User: The target is the FAD-binding domain-containing protein from Aspergillus oryzae, or one domain of it, and the binder is a nanobody. Numbering runs sequentially along each chain as shown.
Target: MVAPATHDEVAKVFHNWSPPIRDLIAKFPEKLMKWGIFDMADHPAPTYASGRVAILGDAAHASTPFLGAGGAMGIEDALAMASAMQIVRDAETSAATIPAALQAFSAVRLERSQWLVQSSREMGAIFQCRDPSAGSDGNRWRVEAEQRTKKIWEFDVDGMVEQIRLEFEQRMAKAAHHLKEFMSCPAE
Starting nanobody: EVQLQASGGGLVQAGGSLRLSCAASGRDLRFFATAWFRQAPGKEREFVTAIAGTKGRTSYTDSVKGRFTISRDNAKNTVYLEMNSLKPEDTAVYYCATSRYPGPPPSDYESDYDYWGQGTQVTVSS

Predicted starting complex, target first:
Amino acid sequence: MVAPATHDEVAKVFHNWSPPIRDLIAKFPEKLMKWGIFDMADHPAPTYASGRVAILGDAAHASTPFLGAGGAMGIEDALAMASAMQIVRDAETSAATIPAALQAFSAVRLERSQWLVQSSREMGAIFQCRDPSAGSDGNRWRVEAEQRTKKIWEFDVDGMVEQIRLEFEQRMAKAAHHLKEFMSCPAE
Amino acid sequence: EVQLQASGGGLVQAGGSLRLSCAASGRDLRFFATAWFRQAPGKEREFVTAIAGTKGRTSYTDSVKGRFTISRDNAKNTVYLEMNSLKPEDTAVYYCATSRYPGPPPSDYESDYDYWGQGTQVTVSS
């Protein structure tokens, strides 16, 4: 993911860019680091939980750095998981309890985290002047960046925690209903 | 499937009041952003107001502040727009719209709203 780089390597990549950019690169130190940029936009995880196992953070939704929010998403995942585990601690123990909590976590986190993966890729395309909606208009890409970063930091975290509780309750109610039907079946 | 039904439009005298409703099915509006936009004849559709999140944060365009109030009834899964002190320039088709993803702030950008109702006509006579 991270590898050493040299001033000459960077200068070669940017040699046909504008003079202001080449002047900036000329001021770079001789020893640099380069970062591999990867995301999961083409292969989104279909779920973050199965049975008693869950994935979170970059394992679930690695994103490009163009919105600077990958770490923040991992912190939100941690809060969501902590909320789900608190619900498990407060609930009566059954075979359904942990799976229901992890499925609630997954159901609530899936769309927002995958929105970030896609949005970060889109912001990268806009930054590189490749998105037809923004073109090379600098004012346009600034507006897009501001809108997307606002969605990141102004997120309704309390709503997320409440959604997890509601999803858990719904899934536990379904599990209890299924058990009643099973227990009422005649013996073979 | 998310569906929004806007209603409550009509003809009203200048200075009058009207209440619009946006009833939703297929999602719990409490967790999403829901907005009213309006389009007058010959003009581009413009933002009016939005409500978002469990705390009901709101945003208003300047021309309606103090006259319009957005609210949400979570039990009915319905967003309301109370319009007071109506002016002829408020005449438009009013559309309600909601975001695809949960948790966003109340946005004034049309592209932040993915599901749209059919609209309801408001006509303010002089």
Where does the nanobody sit, and what holds it there?

Reply: It sits on a charged, mostly helical surface. From CDR1, Phe31 packs on the target's Gly159, Glu162, Gln163 and Leu166. From CDR2, Thr54 hydrogen-bonds to Asp156 through both backbone and side chain, while Lys55 and Arg57 form salt bridges with Asp158 and Glu154. From CDR3, Tyr101 packs on Glu111 and Trp115, Pro102 on Gln163, Pro105 on Lys150, Lys151 and Glu154, and Tyr109 on Gln147. Gly103 pairs with Asp156 backbone to backbone, and Asp112 forms a salt bridge with Lys151. Structures and rankings here are all computed, not measured: plausible estimates, not proof of binding.

User: Take Thr54Ser in CDR2 with Gly103Leu in CDR3. How does that variant rank?

Reply: It ranks worse than the starting design, which remains the current lead. Both original residues bond to the target's Asp156, and in the variant neither new residue is placed with confidence. Serine keeps the hydroxyl, so the bulk of leucine in place of glycine may be the larger problem, though the pair doesn't separate the two.

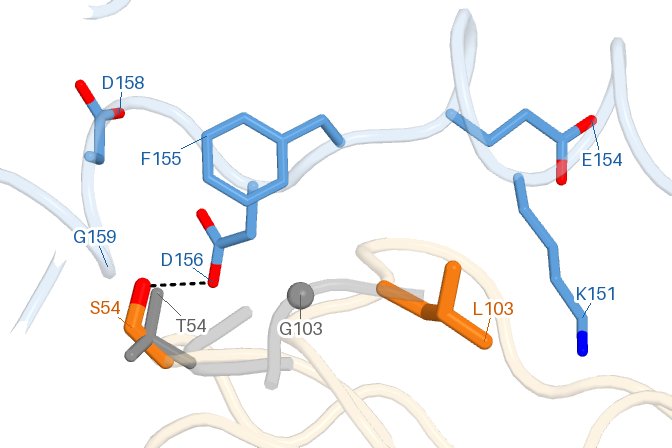
Thr54Ser and Gly103Leu near target residues Asp156, Asp158 and Gly159, with the old side chains gray, the new ones orange and the target blue. Dashes in these pictures mark polar contacts in a single prediction; the text follows the consensus of the predictions, so the two can differ.

User: What about Arg30Glu in CDR1 with Asp112Glu in CDR3?

Reply: That ranks far worse, and the lead stands. Arg30 only grazes the target's Glu162 and Leu166, whereas Asp112 packs on Lys151 and pairs with its charge. The variant has no reliable pose. Glu30 would bring a negative charge near Glu162, a likely source of repulsion; Glu112 keeps its charge but is longer, and its own effect is unknown.

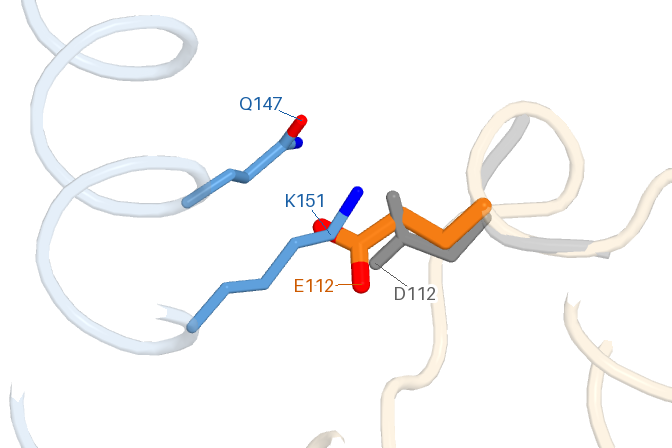
Asp112Glu, laid onto the earlier design's pose, beside target residues Gln147 and Lys151.

User: Next, Phe31Gly in CDR1 and Pro105Tyr in CDR3.

Reply: The current lead stays, because this variant ranks far worse. Phe31 covers Gly159, Glu162, Gln163 and Leu166 on the target, and Pro105 rests on Lys150, Lys151 and Glu154. Neither replacement is confidently positioned. Glycine has no side chain to replace the phenylalanine ring, which probably costs packing; what Tyr105 adds to the loss can't be told apart.

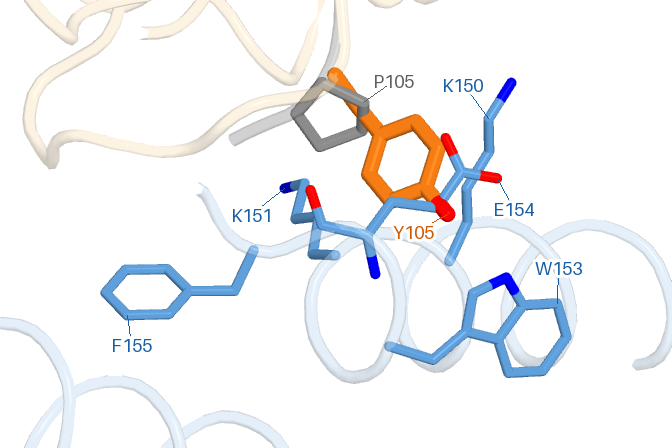
Pro105Tyr, laid onto the earlier design's pose, near target residues Lys150, Lys151 and Glu154.

User: Suppose Arg30Ile is paired with Tyr109Phe.

Reply: Far worse again in the ranking, so nothing is carried forward. Arg30 has only its light contact with the target's Glu162 and Leu166, and Tyr109 packs on Gln147. Both contacts lose their confident placement. Isoleucine removes a positive charge near Glu162 and phenylalanine removes a hydroxyl near Gln147; either loss of polarity could matter.

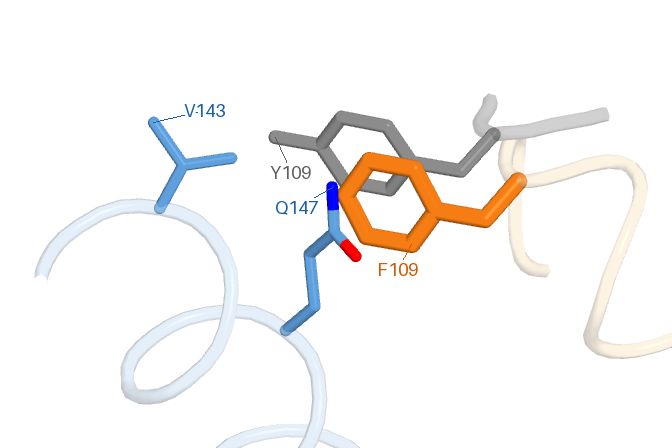
Tyr109Phe beside target residues Val143 and Gln147.

User: And Pro102Arg with Tyr109His, both in CDR3?

Reply: This one also ranks far worse than the lead, which is unchanged. Pro102 packs on the target's Gln163 and Tyr109 on Gln147, and the variant shows no dependable version of either contact. Arginine is much larger than proline and carries a charge, so it may not suit the same space, but histidine changes at the same time.

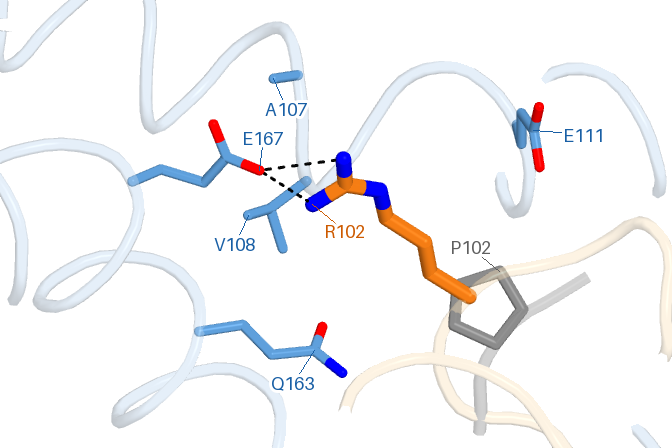
Pro102Arg near target residues Val108, Glu111 and Gln163.

User: Now Thr54Ser again, this time with Arg100Lys in CDR3.

Reply: This variant ranks better and becomes the current lead, so Ser54 and Lys100 are carried forward. Ser54 keeps both bonds to the target's Asp156 and gains a side-chain hydrogen bond to the backbone of Gly159. Lys100, like Arg100, just skims Glu111. Elsewhere, Arg30 now forms a salt bridge with Glu162. The smaller serine may fit more easily while keeping its hydroxyl, but the gain belongs to the pair.

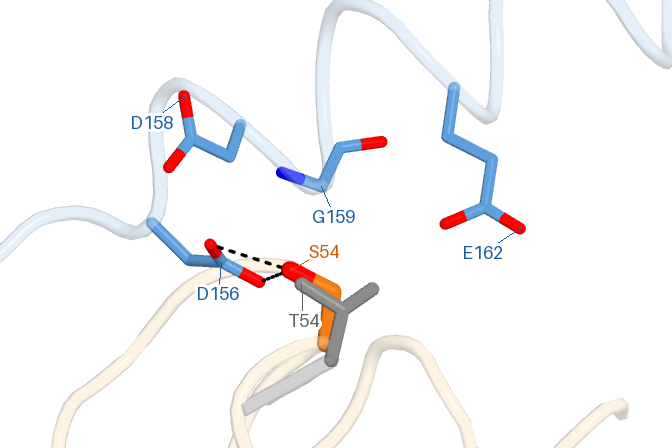
Thr54Ser near target residues Asp156, Gly159 and Glu162.

User: From that lead, try Lys55Pro in CDR2 and Tyr101Met in CDR3.

Reply: It ranks far worse, so the lead holds. Lys55 packs on the target's Asp158 and pairs with its charge; Tyr101 packs on Glu111 and Trp115. With both replaced, the predicted pose is no longer trustworthy. Proline can't supply the positive charge that Asp158 favors, a probable cost, while methionine gives up an aromatic ring.

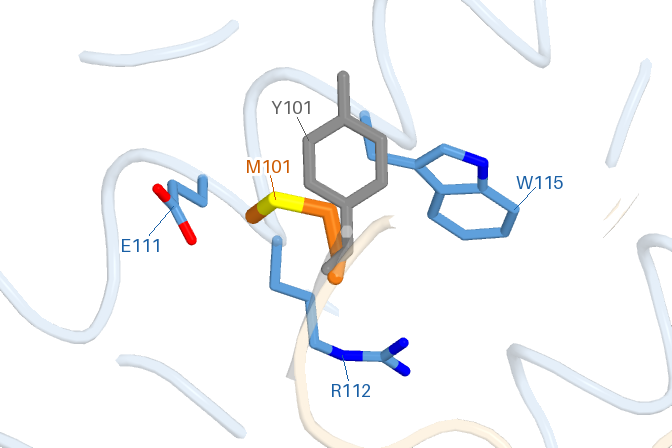
Tyr101Met, laid onto the earlier design's pose, near target residues Glu111, Arg112 and Trp115.

User: What does Tyr101Ser do alongside Ser111Tyr?

Reply: The variant ranks far worse and is dropped. Tyr101 has its packing on the target's Glu111 and Trp115 to lose, whereas Ser111 makes no steady contact. Neither new side chain settles reliably. Serine is too small to replace the tyrosine ring against Trp115, which may explain much of the drop, although a bulky Tyr111 arrives with it.

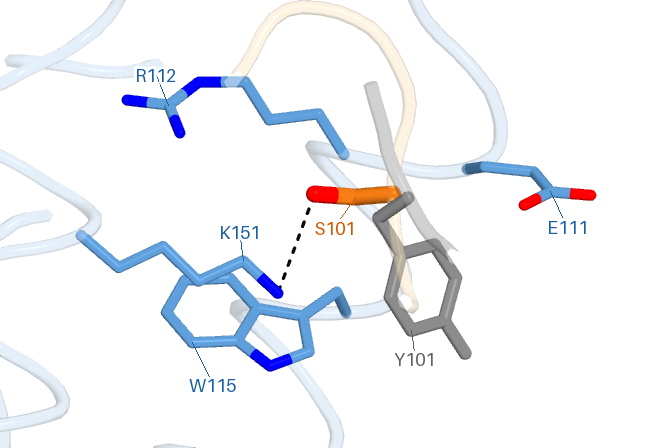
Tyr101Ser near target residues Glu111, Arg112 and Trp115.

User: How about Tyr101Asn with Pro102Met?

Reply: Far worse than the current lead, which stays in place. Tyr101 packs on the target's Glu111 and Trp115; its neighbor Pro102 makes only light contact with Glu111, Phe155 and Gln163 in this lead. No confident arrangement replaces them. Asparagine is polar and lacks an aromatic ring, so it is likely a weaker partner for Trp115, with methionine's share unresolved.

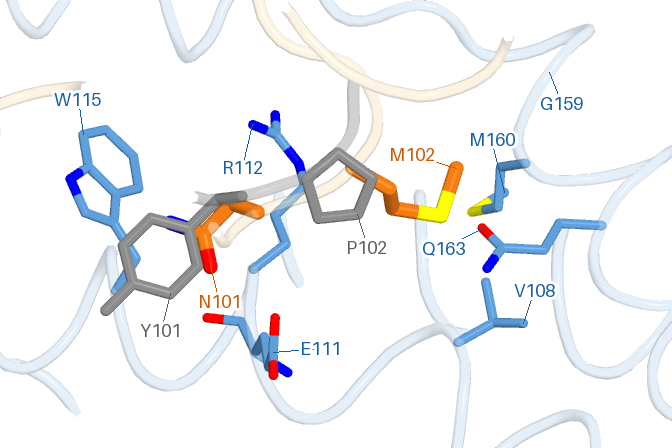
Tyr101Asn and Pro102Met near target residues Glu111, Trp115 and Gln163.

User: Consider Gly103Phe and Tyr109Leu.

Reply: That ranks far worse, even though the contacts look richer. Phe103 keeps the backbone pairing with the target's Asp156 and adds packing on Val108, Phe155, Asp156, Gly159, Met160 and Gln163. Leu109 still packs on Gln147. The listed contacts therefore don't explain the result, and extra contact alone is no guarantee of a better ranking. The lead is unchanged.

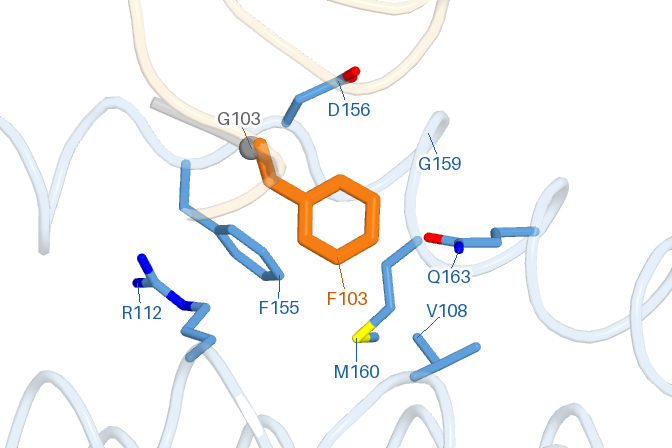
Gly103Phe near target residues Val108, Phe155, Asp156 and Met160.

User: Then Tyr109Phe, now with Ser111Asp.

Reply: It ranks worse, though not by the large margin seen with many variants, and the lead remains. Phe109 packs on the target's Gln147 just as Tyr109 does, and position 111 has no steady contact before or after. The contacts leave the drop unexplained; the missing hydroxyl and the added negative charge are both possible causes.

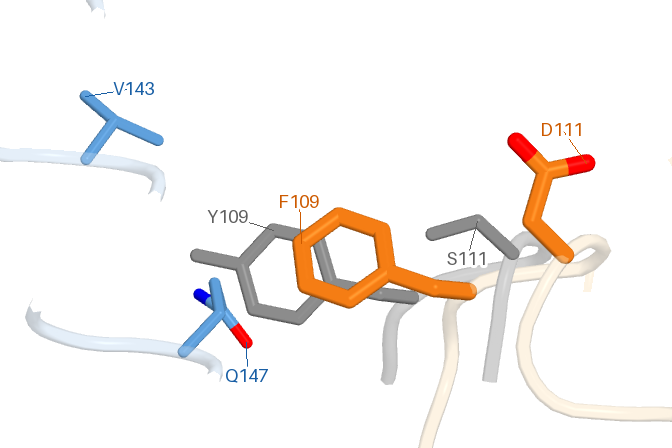
Tyr109Phe and Ser111Asp near target residues Val143 and Gln147.

User: What happens with Ser54Gln and Tyr101Trp together?

Reply: The variant ranks far worse, leaving the lead as it is. Ser54 holds Asp156 and the backbone of Gly159 on the target, and Tyr101 packs on Glu111 and Trp115. Neither replacement has a confident position. Glutamine is polar but larger than serine, so it may crowd the site; this pair alone can't say how tryptophan fares.

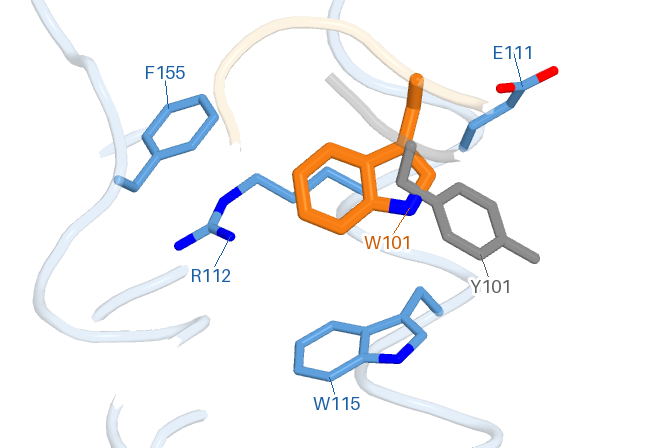
Tyr101Trp near target residues Glu111, Arg112, Trp115 and Phe155.

User: Next, Pro106Ile and Asp112Arg in CDR3.

Reply: Far worse, and not kept. Pro106 merely brushes the target's Lys150, but Asp112 forms a salt bridge with Lys151. The variant's pose is uncertain at both positions. Arg112 would set positive charge against positive charge, which probably hurts; the isoleucine's effect is not isolated.

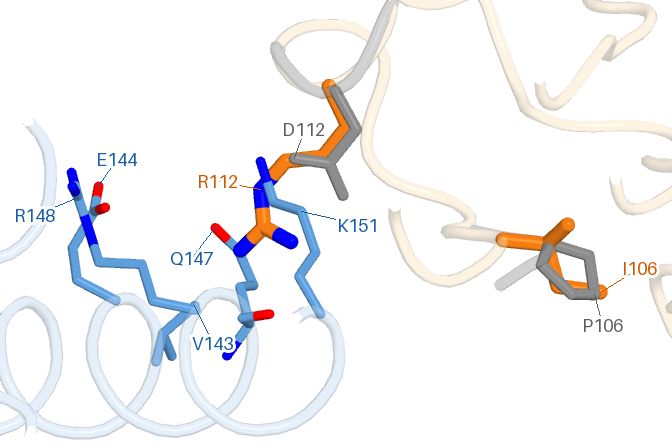
Pro106Ile and Asp112Arg, laid onto the earlier design's pose, near target residues Gln147 and Lys151.

User: And Arg57Asp in CDR2 with Asp112Asn?

Reply: This ranks far worse too, so the lead carries on. Two salt bridges are at stake: Arg57 with the target's Glu154, and Asp112 with Lys151. Neither survives in a confident pose. Asp57 would face Glu154 with like charge and Asn112 has no charge to offer Lys151, so the loss of charge pairing is a reasonable explanation.

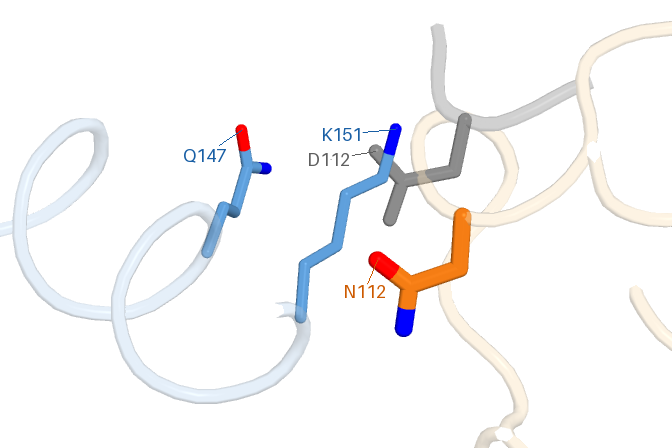
Asp112Asn beside target residues Gln147 and Lys151.

User: Try Ala33Leu in CDR1 with Tyr101Trp.

Reply: This variant ranks better and is the new current lead, carrying Leu33 and Trp101 along with Ser54 and Lys100. Trp101 keeps the packing on the target's Glu111 and Trp115 and extends it to Arg112, Lys151 and Phe155. Pro102 again packs on Gln163. Position 33 has no steady contact either way. The larger aromatic surface of tryptophan plausibly helps, but Leu33 may contribute indirectly.

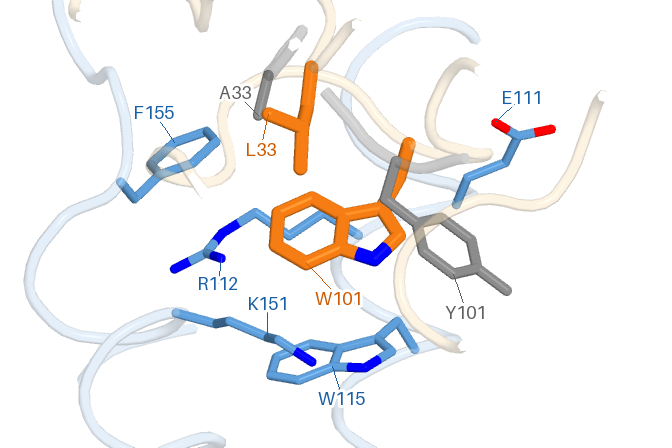
Ala33Leu and Tyr101Trp near target residues Glu111, Arg112, Trp115 and Phe155.

User: With that lead, what do Pro105Tyr and Tyr109Leu do?

Reply: They rank far worse, and the lead is kept. Pro105 packs on the target's Lys150, Lys151 and Glu154, while Tyr109 now both packs on and hydrogen-bonds to Gln147. The new residues have no well-defined placement. Leucine can't form that side-chain hydrogen bond, a likely part of the cost, and the bulkier Tyr105 may add to it.

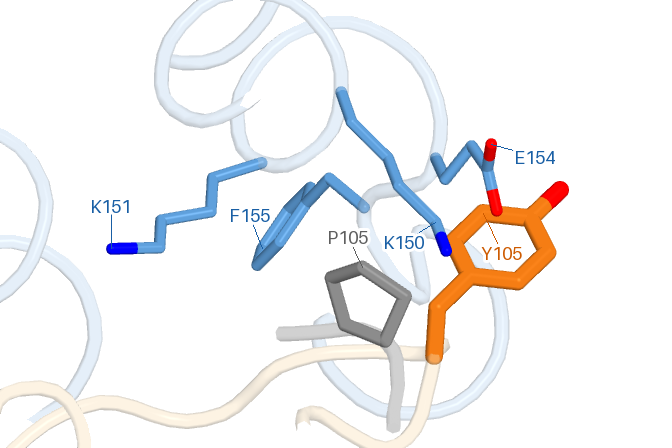
Pro105Tyr, laid onto the earlier design's pose, near target residues Lys150, Lys151 and Glu154.

User: Ser54Asp with Tyr109Leu?

Reply: Far worse once more, with no change of lead. Ser54 bonds to the target's Asp156 and the backbone of Gly159, and Tyr109 engages Gln147; confidence in both sets of contacts is lost. Asp54 would put a negative charge close to Asp156, so repulsion is a fair inference, alongside whatever Leu109 costs.

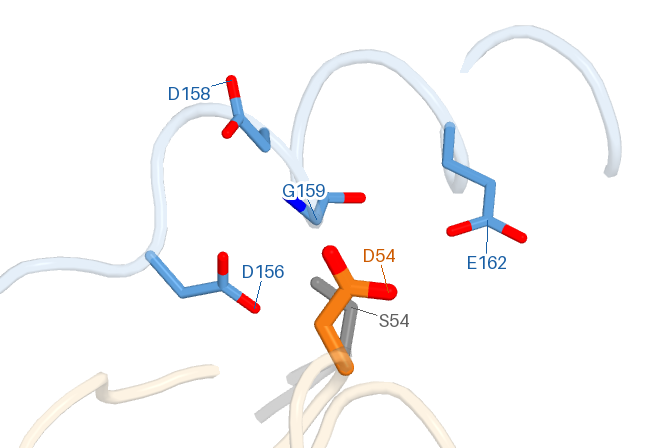
Ser54Asp, laid onto the earlier design's pose, near target residues Asp156, Asp158 and Gly159.

User: Last, Pro102Ile with Pro106Leu.

Reply: This ranks far worse, so the lead is final. Pro102 packs on the target's Gln163, and Pro106 has just a faint contact with Lys150. Neither substitute is confidently placed. Both swaps exchange a rigid proline for a flexible side chain, which may disturb the loop, but the contacts don't show which matters more.

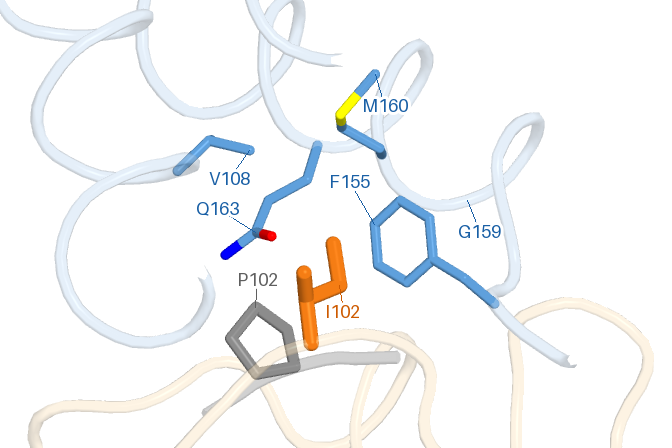
Pro102Ile near target residues Phe155, Met160 and Gln163.

User: What is the final design, and how does it compare with the start?

Reply: It carries Ala33Leu, Thr54Ser, Arg100Lys and Tyr101Trp, and it ranks far better than the start, with moderate confidence in its predicted interface.
Final nanobody: EVQLQASGGGLVQAGGSLRLSCAASGRDLRFFLTAWFRQAPGKEREFVTAIAGSKGRTSYTDSVKGRFTISRDNAKNTVYLEMNSLKPEDTAVYYCATSKWPGPPPSDYESDYDYWGQGTQVTVSS

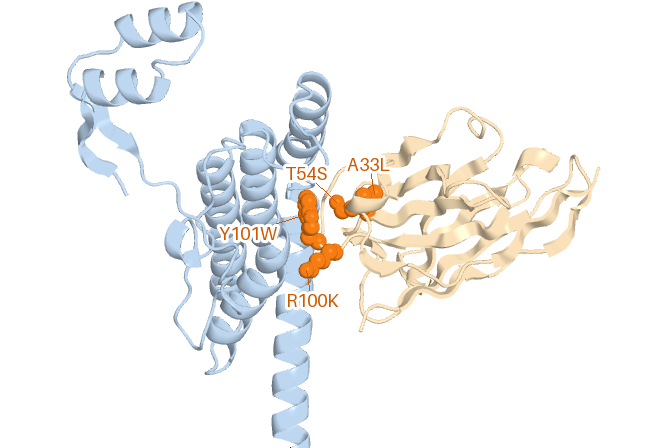
The whole final complex, with the target pale blue, the nanobody pale orange and the substituted side chains as orange spheres.

User: So what does this target want from a binder?

Reply: The predictions favor matching its charges. Lys55 and Arg57 suit the target's Asp158 and Glu154, Arg30 suits Glu162, and Asp112 suits Lys151; every variant that alters one of these ranks far worse, though always with a second substitution present.

At position 54, a small hydroxyl side chain looks best. Serine appears in a better-ranked variant, while glutamine and aspartate appear only in far worse ones. At 101, a broad aromatic is favored over Trp115: tryptophan succeeds beside Leu33 but not beside Gln54, and methionine, serine and asparagine all sit in far worse variants. Phe31 likewise seems worth keeping for its packing.

Gly103 is best left small, since leucine and phenylalanine both accompany losses. Pro102 and Pro105 are also safer unchanged, and Tyr109 seems to suit Gln147 better than phenylalanine, histidine or leucine. These last lessons are tentative, because no substitution is tested alone. Above all, avoid placing like charges together, and don't assume that more contact means a better binder.